User: Which surface does this minibinder cover on its target, the bifunctional DNA primase/polymerase from Actinomycetes?

Target sequence, possibly a single domain: MAARTAFTTALAGFGEDASLPVAARLFAQAGVPVFPCAPGGKQPITAHGFHDATTSLGQVESWWRRFPAANIGMPTGVASGVVVVDVDVHGVNGYDAFRQARRAGLVNGWEALVRSPTGGLHVYYPAGGSEQPSWQAGRAGIDFRGDRGYISCRPHAASSTARRACIAWRR

Starting binder: MNNLFDKNFSDEETLKTFVFFFRVIAMRANGIPPSPEAQRMFKALLKAFREGDAKTFMKRMEKLDEELKK

Predicted complex (target, then binder):
């Protein structure tokens, strides 16, 4: 239906080529708490990790002024209103398990699909009102980012031209 | 970080658990409320998950998945 989370609202508001500082500010403006992560990586560079995530525009602008290449971290679960199925392709190809779920008719209800820089996929769902703990299934190439988890993303697309609907920076 | 599945489950068991979680995620995303019975079973499942009790988790997960398929 319509965009239901602050994350999806923010994503709809920036273009395919939004820079990391612009995207971080747009997320914060929409009420999505963010924090900077190592350029090209996922480690928080903040003193208290993802617990330092904020919607303060002054703080967000200060971070990305100092670290313009920092990836955008976002706590998952109740903190942001979204949870993420992280389809990984390092080692075990997570698309095998993902396709099984798709064939079973279980891939629905997501608000956004974002291709990761390495060719994997982040599938964003609205968070529920009850606890949704994070977990890993590395042997299937799938992680779930829920409560007490976070995701690090680079919303600026790589040179890939594949599957705009599946990448759905906007969808 | 909880890696219950990688330590204690075969590849087949891990995949089964992923499909189950995906069913739960999809139901919640579509606004499908769980029955009172499913709610109780989910609480019990989370307890086994937090305790790292893989055998109990698998038994409870399979029962809950059957309940959800109704």
């Amino acid at each position: 239906m319509a965009a239901r989370t602050a994350f999806t609202t923010a994503l709809a508001g920036f273009g395919e080529d939004a820079s990391l500082p612009v995207a971080a500010r747009l997320f914060a403006q929409a009420g999505v708490p963010v924090f900077p992560c190592a350029p090209g990586g996922k480690q928080p560079i903040t003193a208290h990790g993802f617990h330092d995530a904020t919607t303060s525009l002054g703080q967000v602008e200060s971070w990305w002024r100092r670290f313009p290449a920092a990836n955008i971290g976002m706590p998952t679960g109740v903190a942001s209103g979204v949870v993420v199925v992280d389809v990984d392709v390092h080692g075990v190809n997570g698309y095998d398990a993902f396709r099984q779920a798709r064939r079973a008719g279980l891939v629905n209800g997501w608000e956004a699909l974002v291709r990761s820089p390495t060719g994997g996929l982040h599938v964003y769902y609205p968070a529920g009102g009850s606890e949704q703990p994070s977990w890993q299934a590395g042997r299937a190439g799938i992680d779930f980012r829920g409560d007490r988890g976070y995701i690090s993303c680079r919303p600026h697309a790589a040179s890939s031209t594949a599957r705009r609907a599946c990448i759905a920076w906007r969808r | 970080m909880n890696n219950l599945f990688d330590k204690n489950f075969s590849d087949e068991e891990t995949l089964k658990t992923f499909v189950f979680f995906f069913r739960v995620i999809a139901m919640r995303a579509n606004g499908i409320p769980p029955s009172p019975e499913a709610q109780r079973m989910f609480k019990a499942l989370l307890k086994a998950f937090r305790e790292g009790d893989a055998k109990t988790f698998m038994k409870r997960m399979e029962k809950l998945d059957e309940e959800l398929k109704k």

Advisor: It covers a largely hydrophobic patch of strands and helix, bordered by polar residues. The binder's second helix lies across target Val85, Ala97, Ala101, Tyr125 and Ile142, while its first and third helices reach the stretch from target Glu131 to Arg139. All structures and binding outcomes here are computational estimates, and none has been measured.

User: The starting binder is our baseline. If we put valine in place of its Phe21, do we lose affinity?

Advisor: Yes, predicted affinity falls. Phe21, in the second helix, rests against target Trp135. The candidate has no reliable modelled placement, but valine is probably too short to replace that aromatic contact.

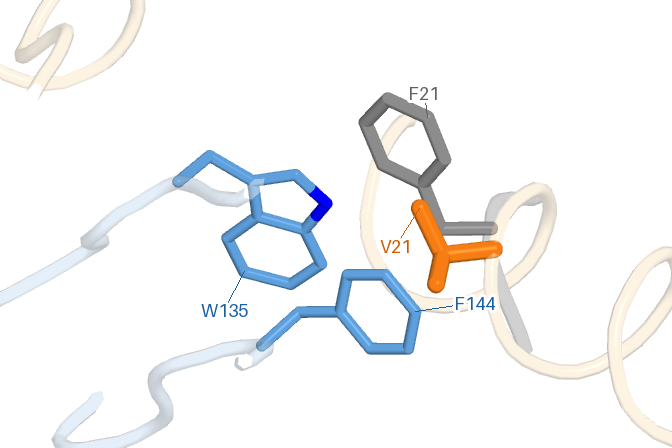
Valine in place of binder Phe21, with the old side chain gray, the new one orange, and target Trp135 and Phe144 blue. Throughout, dashed lines are the polar contacts of just the one model drawn; a bond that most other predictions lack is treated as absent in the text.

User: In which direction does arginine in place of Phe21 push binding?

Advisor: Downward, the prediction says. Its contacts are uncertain, though a flexible, charged chain may cover target Trp135 less well than a flat hydrophobic ring.

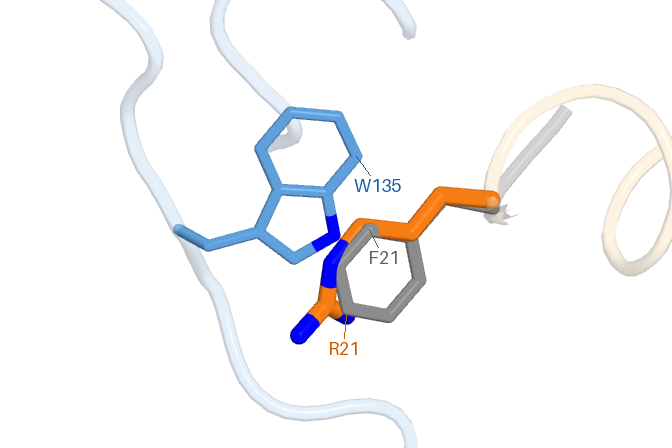
Arginine in place of binder Phe21, beside target Trp135.

User: What does glycine in place of Asn2 do to affinity?

Advisor: It leaves predicted affinity about level, so the baseline stands. Asn2, in the binder's opening loop, hydrogen-bonds to target Gln136 backbone to backbone. Such a bond needs no side chain, although the model cannot confirm that glycine keeps it.

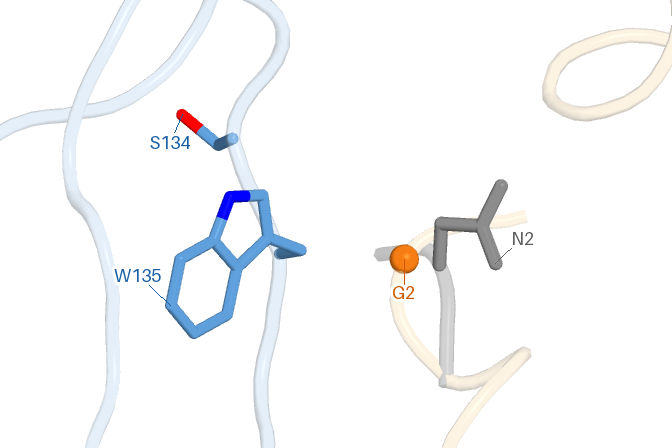
Glycine in place of binder Asn2, near target Ser134 and Trp135.

User: Is a candidate with lysine in place of Arg23 likely to gain or lose affinity?

Advisor: It is expected to lose affinity. Arg23, in the second helix, leans on target Leu106. Lysine's position is unresolved, but the loss suggests that positive charge alone is not enough.

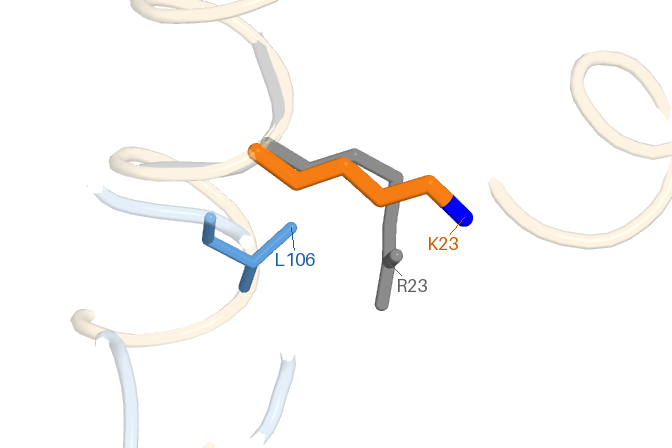
Lysine in place of binder Arg23, beside target Leu106.

User: With leucine in place of Phe22, do we lose affinity?

Advisor: Yes, computed affinity drops. Phe22 reaches from the second helix into a pocket of target Val85, Phe98, Ala101, Leu106, Val107 and Tyr125. Leucine cannot be placed with confidence; its shorter, branched shape may fit poorly.

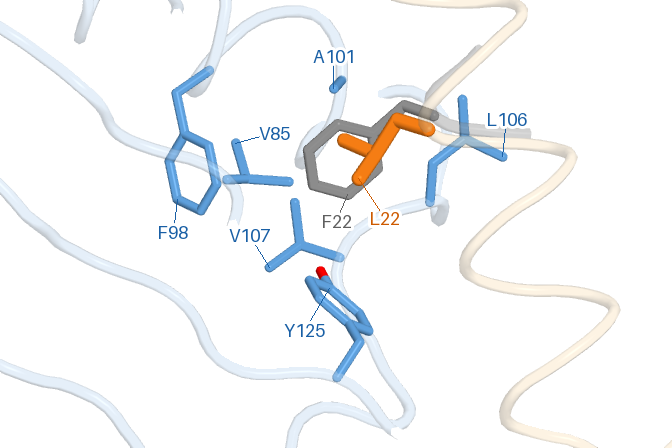
Leucine in place of binder Phe22, among target Val85, Phe98, Ala101, Leu106, Val107 and Tyr125.

User: Which way does histidine in place of Phe21 move binding?

Advisor: Downward, by prediction. No dependable arrangement emerges, but histidine's smaller, more polar ring is plausibly a poorer partner for target Trp135.

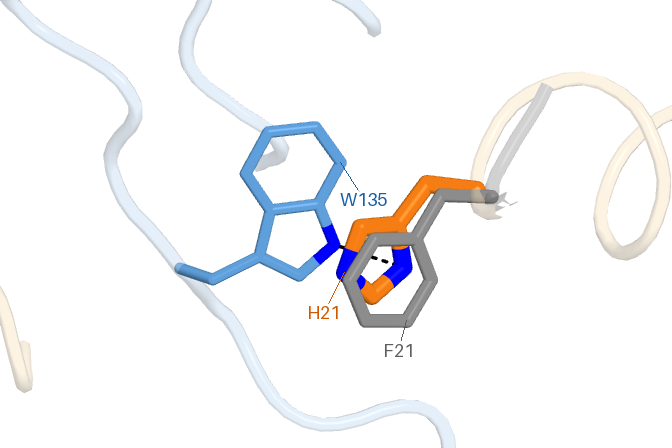
Histidine in place of binder Phe21, beside target Trp135.

User: How does asparagine in place of Arg28 affect affinity?

Advisor: It raises predicted affinity, and this candidate becomes the baseline. Arg28, in the second helix, hydrogen-bonds to target Ser130 and touches Gln132. Asparagine gives up that bond but nestles against target Gly128 and Gln132, suggesting that a compact polar group suits this loop. Elsewhere, binder Met1 gains contact with target Ser134, and binder Asp6 with target Gly138.

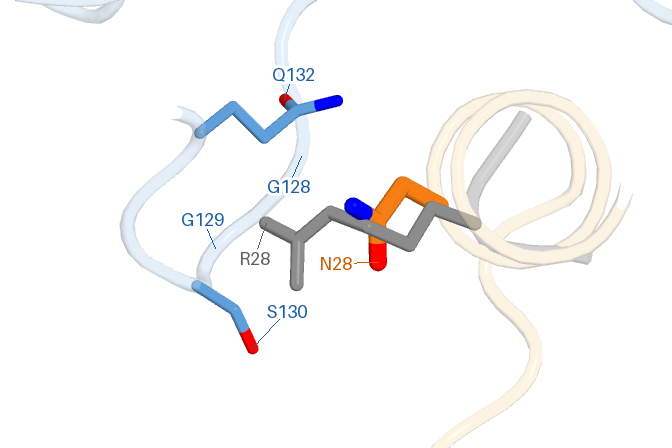
Asparagine in place of binder Arg28, near target Gly128, Gly129, Ser130 and Gln132.

User: Assess glutamate in place of Asn3: a likely gain or loss?

Advisor: A predicted loss. Both residues merely graze target Gln136 from the binder's opening loop, so the contacts do not explain it.

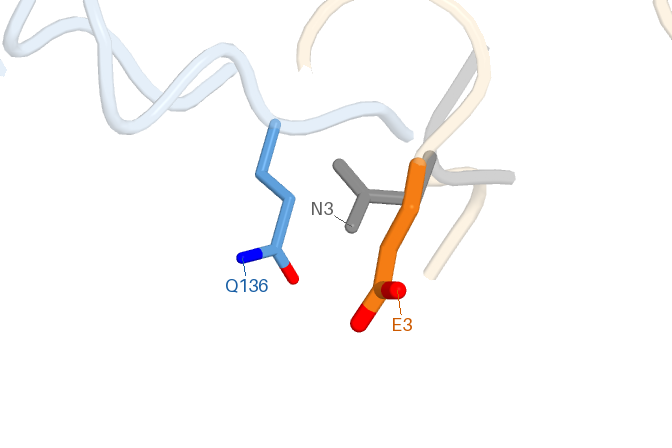
Glutamate in place of binder Asn3, near target Gln136.

User: If we put leucine in place of Asp6, does affinity fall?

Advisor: Yes, predicted affinity falls sharply. Asp6, in the first helix, sits against target Ala137, Gly138 and Arg139, hydrogen-bonding to the backbone of Gly138 and Arg139. The candidate's placement is uncertain, but leucine's side chain cannot make those bonds, which probably explains the loss.

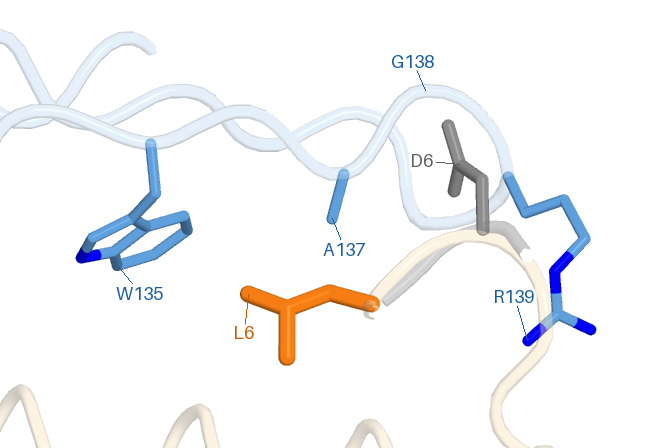
Leucine in place of binder Asp6, overlaid on the baseline's pose near target Trp135, Ala137, Gly138 and Arg139.

User: In which direction does leucine in place of Asn28 push binding?

Advisor: Downward, in the model. Asparagine meets target Gly128 and Gln132, while leucine's contacts are unresolved. Their sizes are similar, so polarity may matter beside this loop.

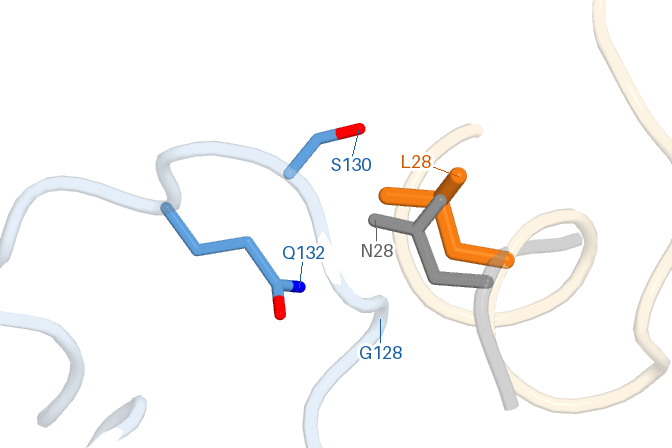
Leucine in place of binder Asn28, near target Gly128, Ser130 and Gln132.

User: What does proline in place of Phe5 do to affinity?

Advisor: It greatly reduces predicted affinity. Phe5 lies against target Trp135 and Ala137. There is no trustworthy bound structure for the candidate, but proline removes the aromatic ring and may distort the first helix.

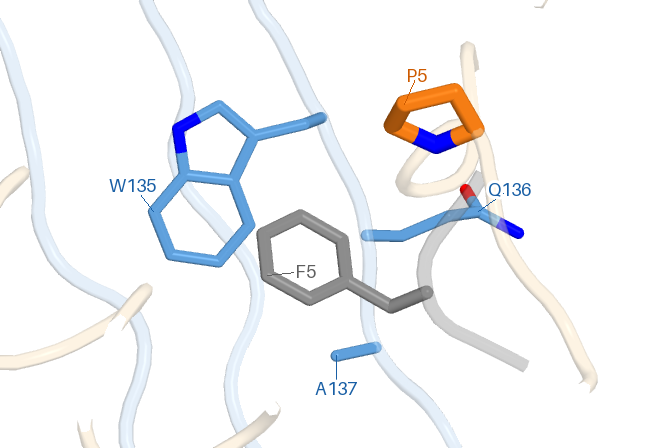
Proline in place of binder Phe5, overlaid on the baseline's pose near target Trp135, Gln136 and Ala137.

User: Is methionine in place of Phe22 likely to gain or lose affinity?

Advisor: A large gain is predicted, making this the new baseline. Before the swap, Phe22 touches target Val85, Phe98, Ala101 and Val107; methionine touches Val85, Ala101 and Leu106. Binder Phe18 now reaches target Phe98 and Ala101, and binder Phe5 reaches target Gln136, while binder Val19 loses target Leu106. Unlike leucine, methionine is long and unbranched, so it may fill the pocket while leaving Phe18 room.

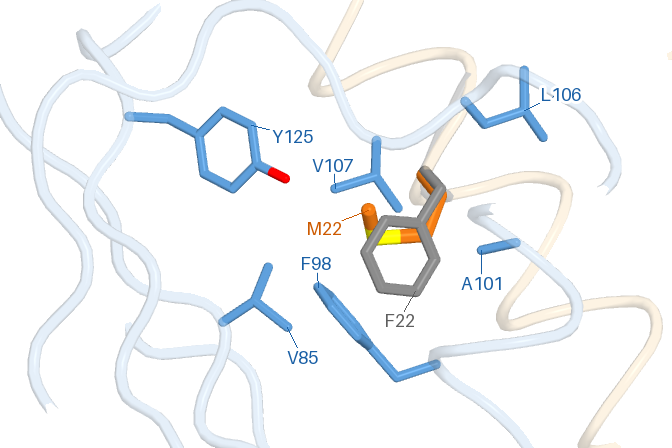
Methionine in place of binder Phe22, among target Val85, Phe98, Ala101, Leu106, Val107 and Tyr125.

User: On this baseline, do we lose affinity with proline in place of Phe5?

Advisor: Yes, computed affinity falls steeply. Phenylalanine spans target Trp135, Gln136 and Ala137, whereas proline makes no lasting contact with the target. That lost packing is a likely cause.

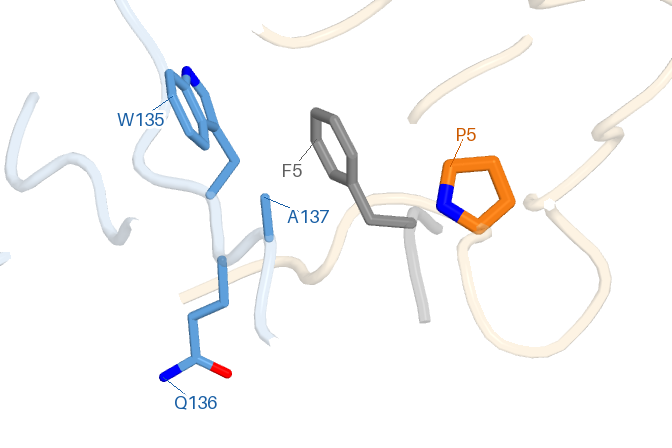
Proline in place of binder Phe5, near target Trp135, Gln136 and Ala137.

User: Which way does methionine in place of Arg23 push binding?

Advisor: Far downward, by prediction. Arginine rests on target Leu106, and methionine's placement is unclear. Since lysine also loses ground, arginine's guanidinium group may matter, though this contact does not show why.

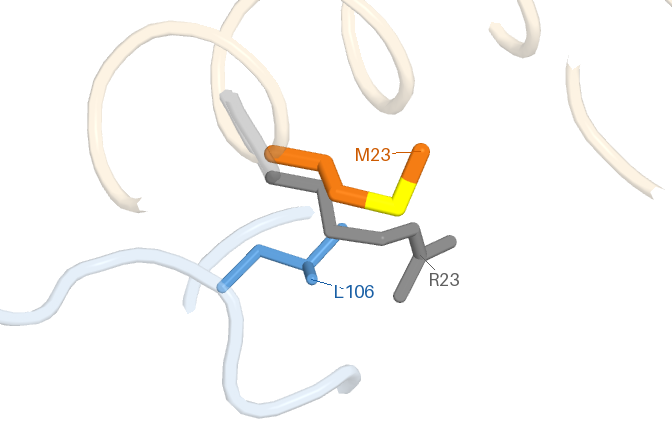
Methionine in place of binder Arg23, beside target Leu106.

User: What does leucine in place of Phe42 do to affinity?

Advisor: Predicted affinity is about the same, and the baseline stays. From the third helix, phenylalanine only skims target Glu131 and leucine only skims Ser130, so there seems little to lose.

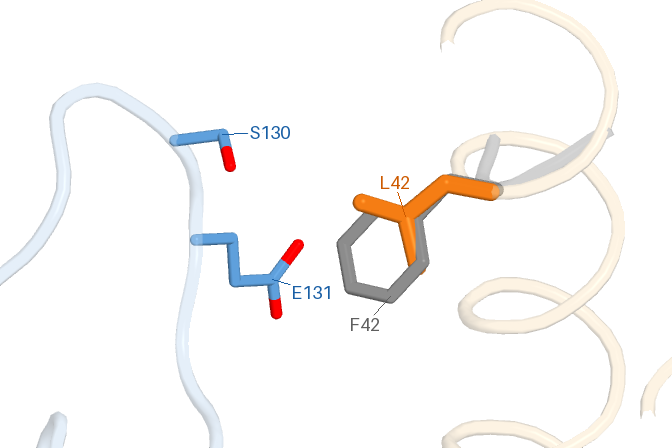
Leucine in place of binder Phe42, near target Ser130 and Glu131.

User: Assess whether tyrosine in place of Phe42 is likely to gain or lose affinity.

Advisor: It is expected to gain, and it becomes the baseline. Where phenylalanine hardly reaches the target, tyrosine presses against Ser130 and hydrogen-bonds to the Glu131 backbone, presumably through its added hydroxyl. Binder Asn28 also regains contact with target Gln132.

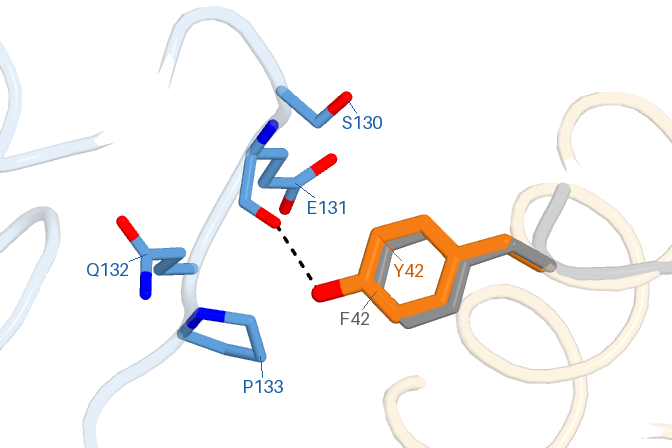
Tyrosine in place of binder Phe42, near target Ser130, Glu131, Gln132 and Pro133.

User: If we put aspartate in place of Phe49, do we lose affinity?

Advisor: No, predicted affinity roughly holds, though the swap is not carried forward. Phe49, in the third helix, covers target Pro133 and Trp135. Aspartate keeps no stable contact, and the salt bridge from binder Arg50 to target Glu131 also disappears. The contacts do not explain this tolerance.

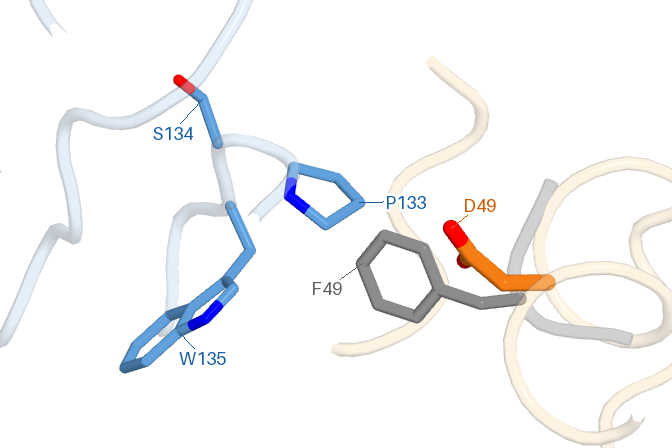
Aspartate in place of binder Phe49, near target Pro133, Ser134 and Trp135.

User: In which direction does asparagine in place of Phe21 push binding?

Advisor: Downward, as computed. Asparagine still touches target Trp135, but a small amide probably covers it less well than phenylalanine does. Binder Phe5 also loses contact with target Ala137.

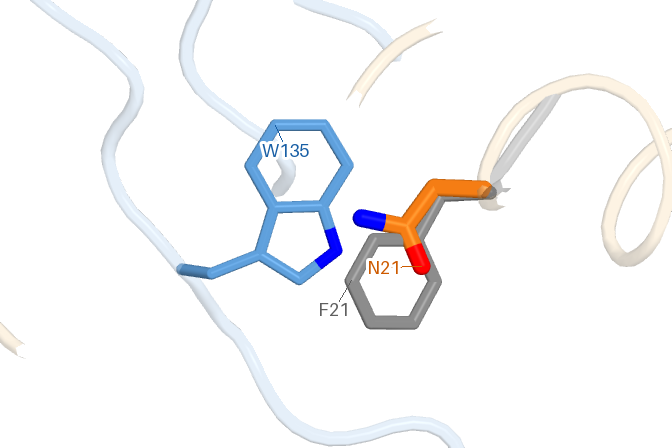
Asparagine in place of binder Phe21, beside target Trp135.

User: Which candidate comes out best overall?

Advisor: The one with methionine in place of Phe22, asparagine in place of Arg28 and tyrosine in place of Phe42. It is predicted to bind far better than the start, with a confidently modelled interface.

Its sequence: MNNLFDKNFSDEETLKTFVFFMRVIAMNANGIPPSPEAQRMYKALLKAFREGDAKTFMKRMEKLDEELKK

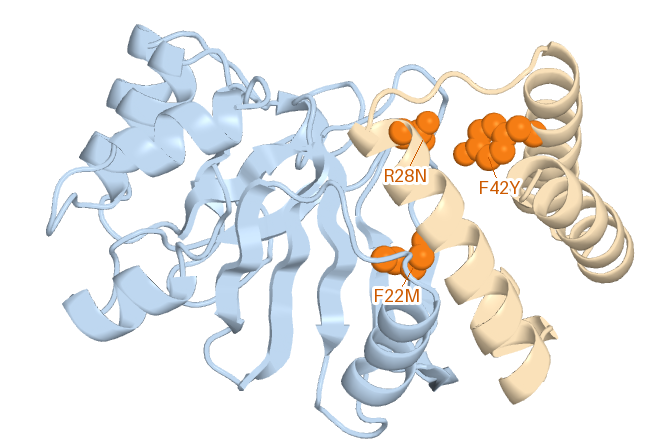
The final complex, with the target pale blue, the binder pale orange, and binder Met22, Asn28 and Tyr42 as orange spheres.

User: So what does this target want from a binder?

Advisor: The predictions favor a hydrophobic core of the right shape. Binder Phe5 and Phe21 lie against target Trp135, while binder Phe18 and flexible Met22 share the pocket around target Ala101. Binder Leu15, Ile25 and Ala29 extend that face, though they, like Phe18, are not varied here.

At the rim, they favor specific polar side chains on the binder: Asp6 and Tyr42 for hydrogen bonds to the target backbone, compact Asn28 beside target Gly128, and Arg23 over target Leu106. Binder Asp11 adds an untested salt bridge to target Arg139.

They disfavor proline at binder position 5, leucine at 6, 22 or 28, lysine or methionine at 23, glutamate at 3, and smaller or more polar residues at 21. Positions 2 and 49 appear more forgiving, on the evidence of a single swap each.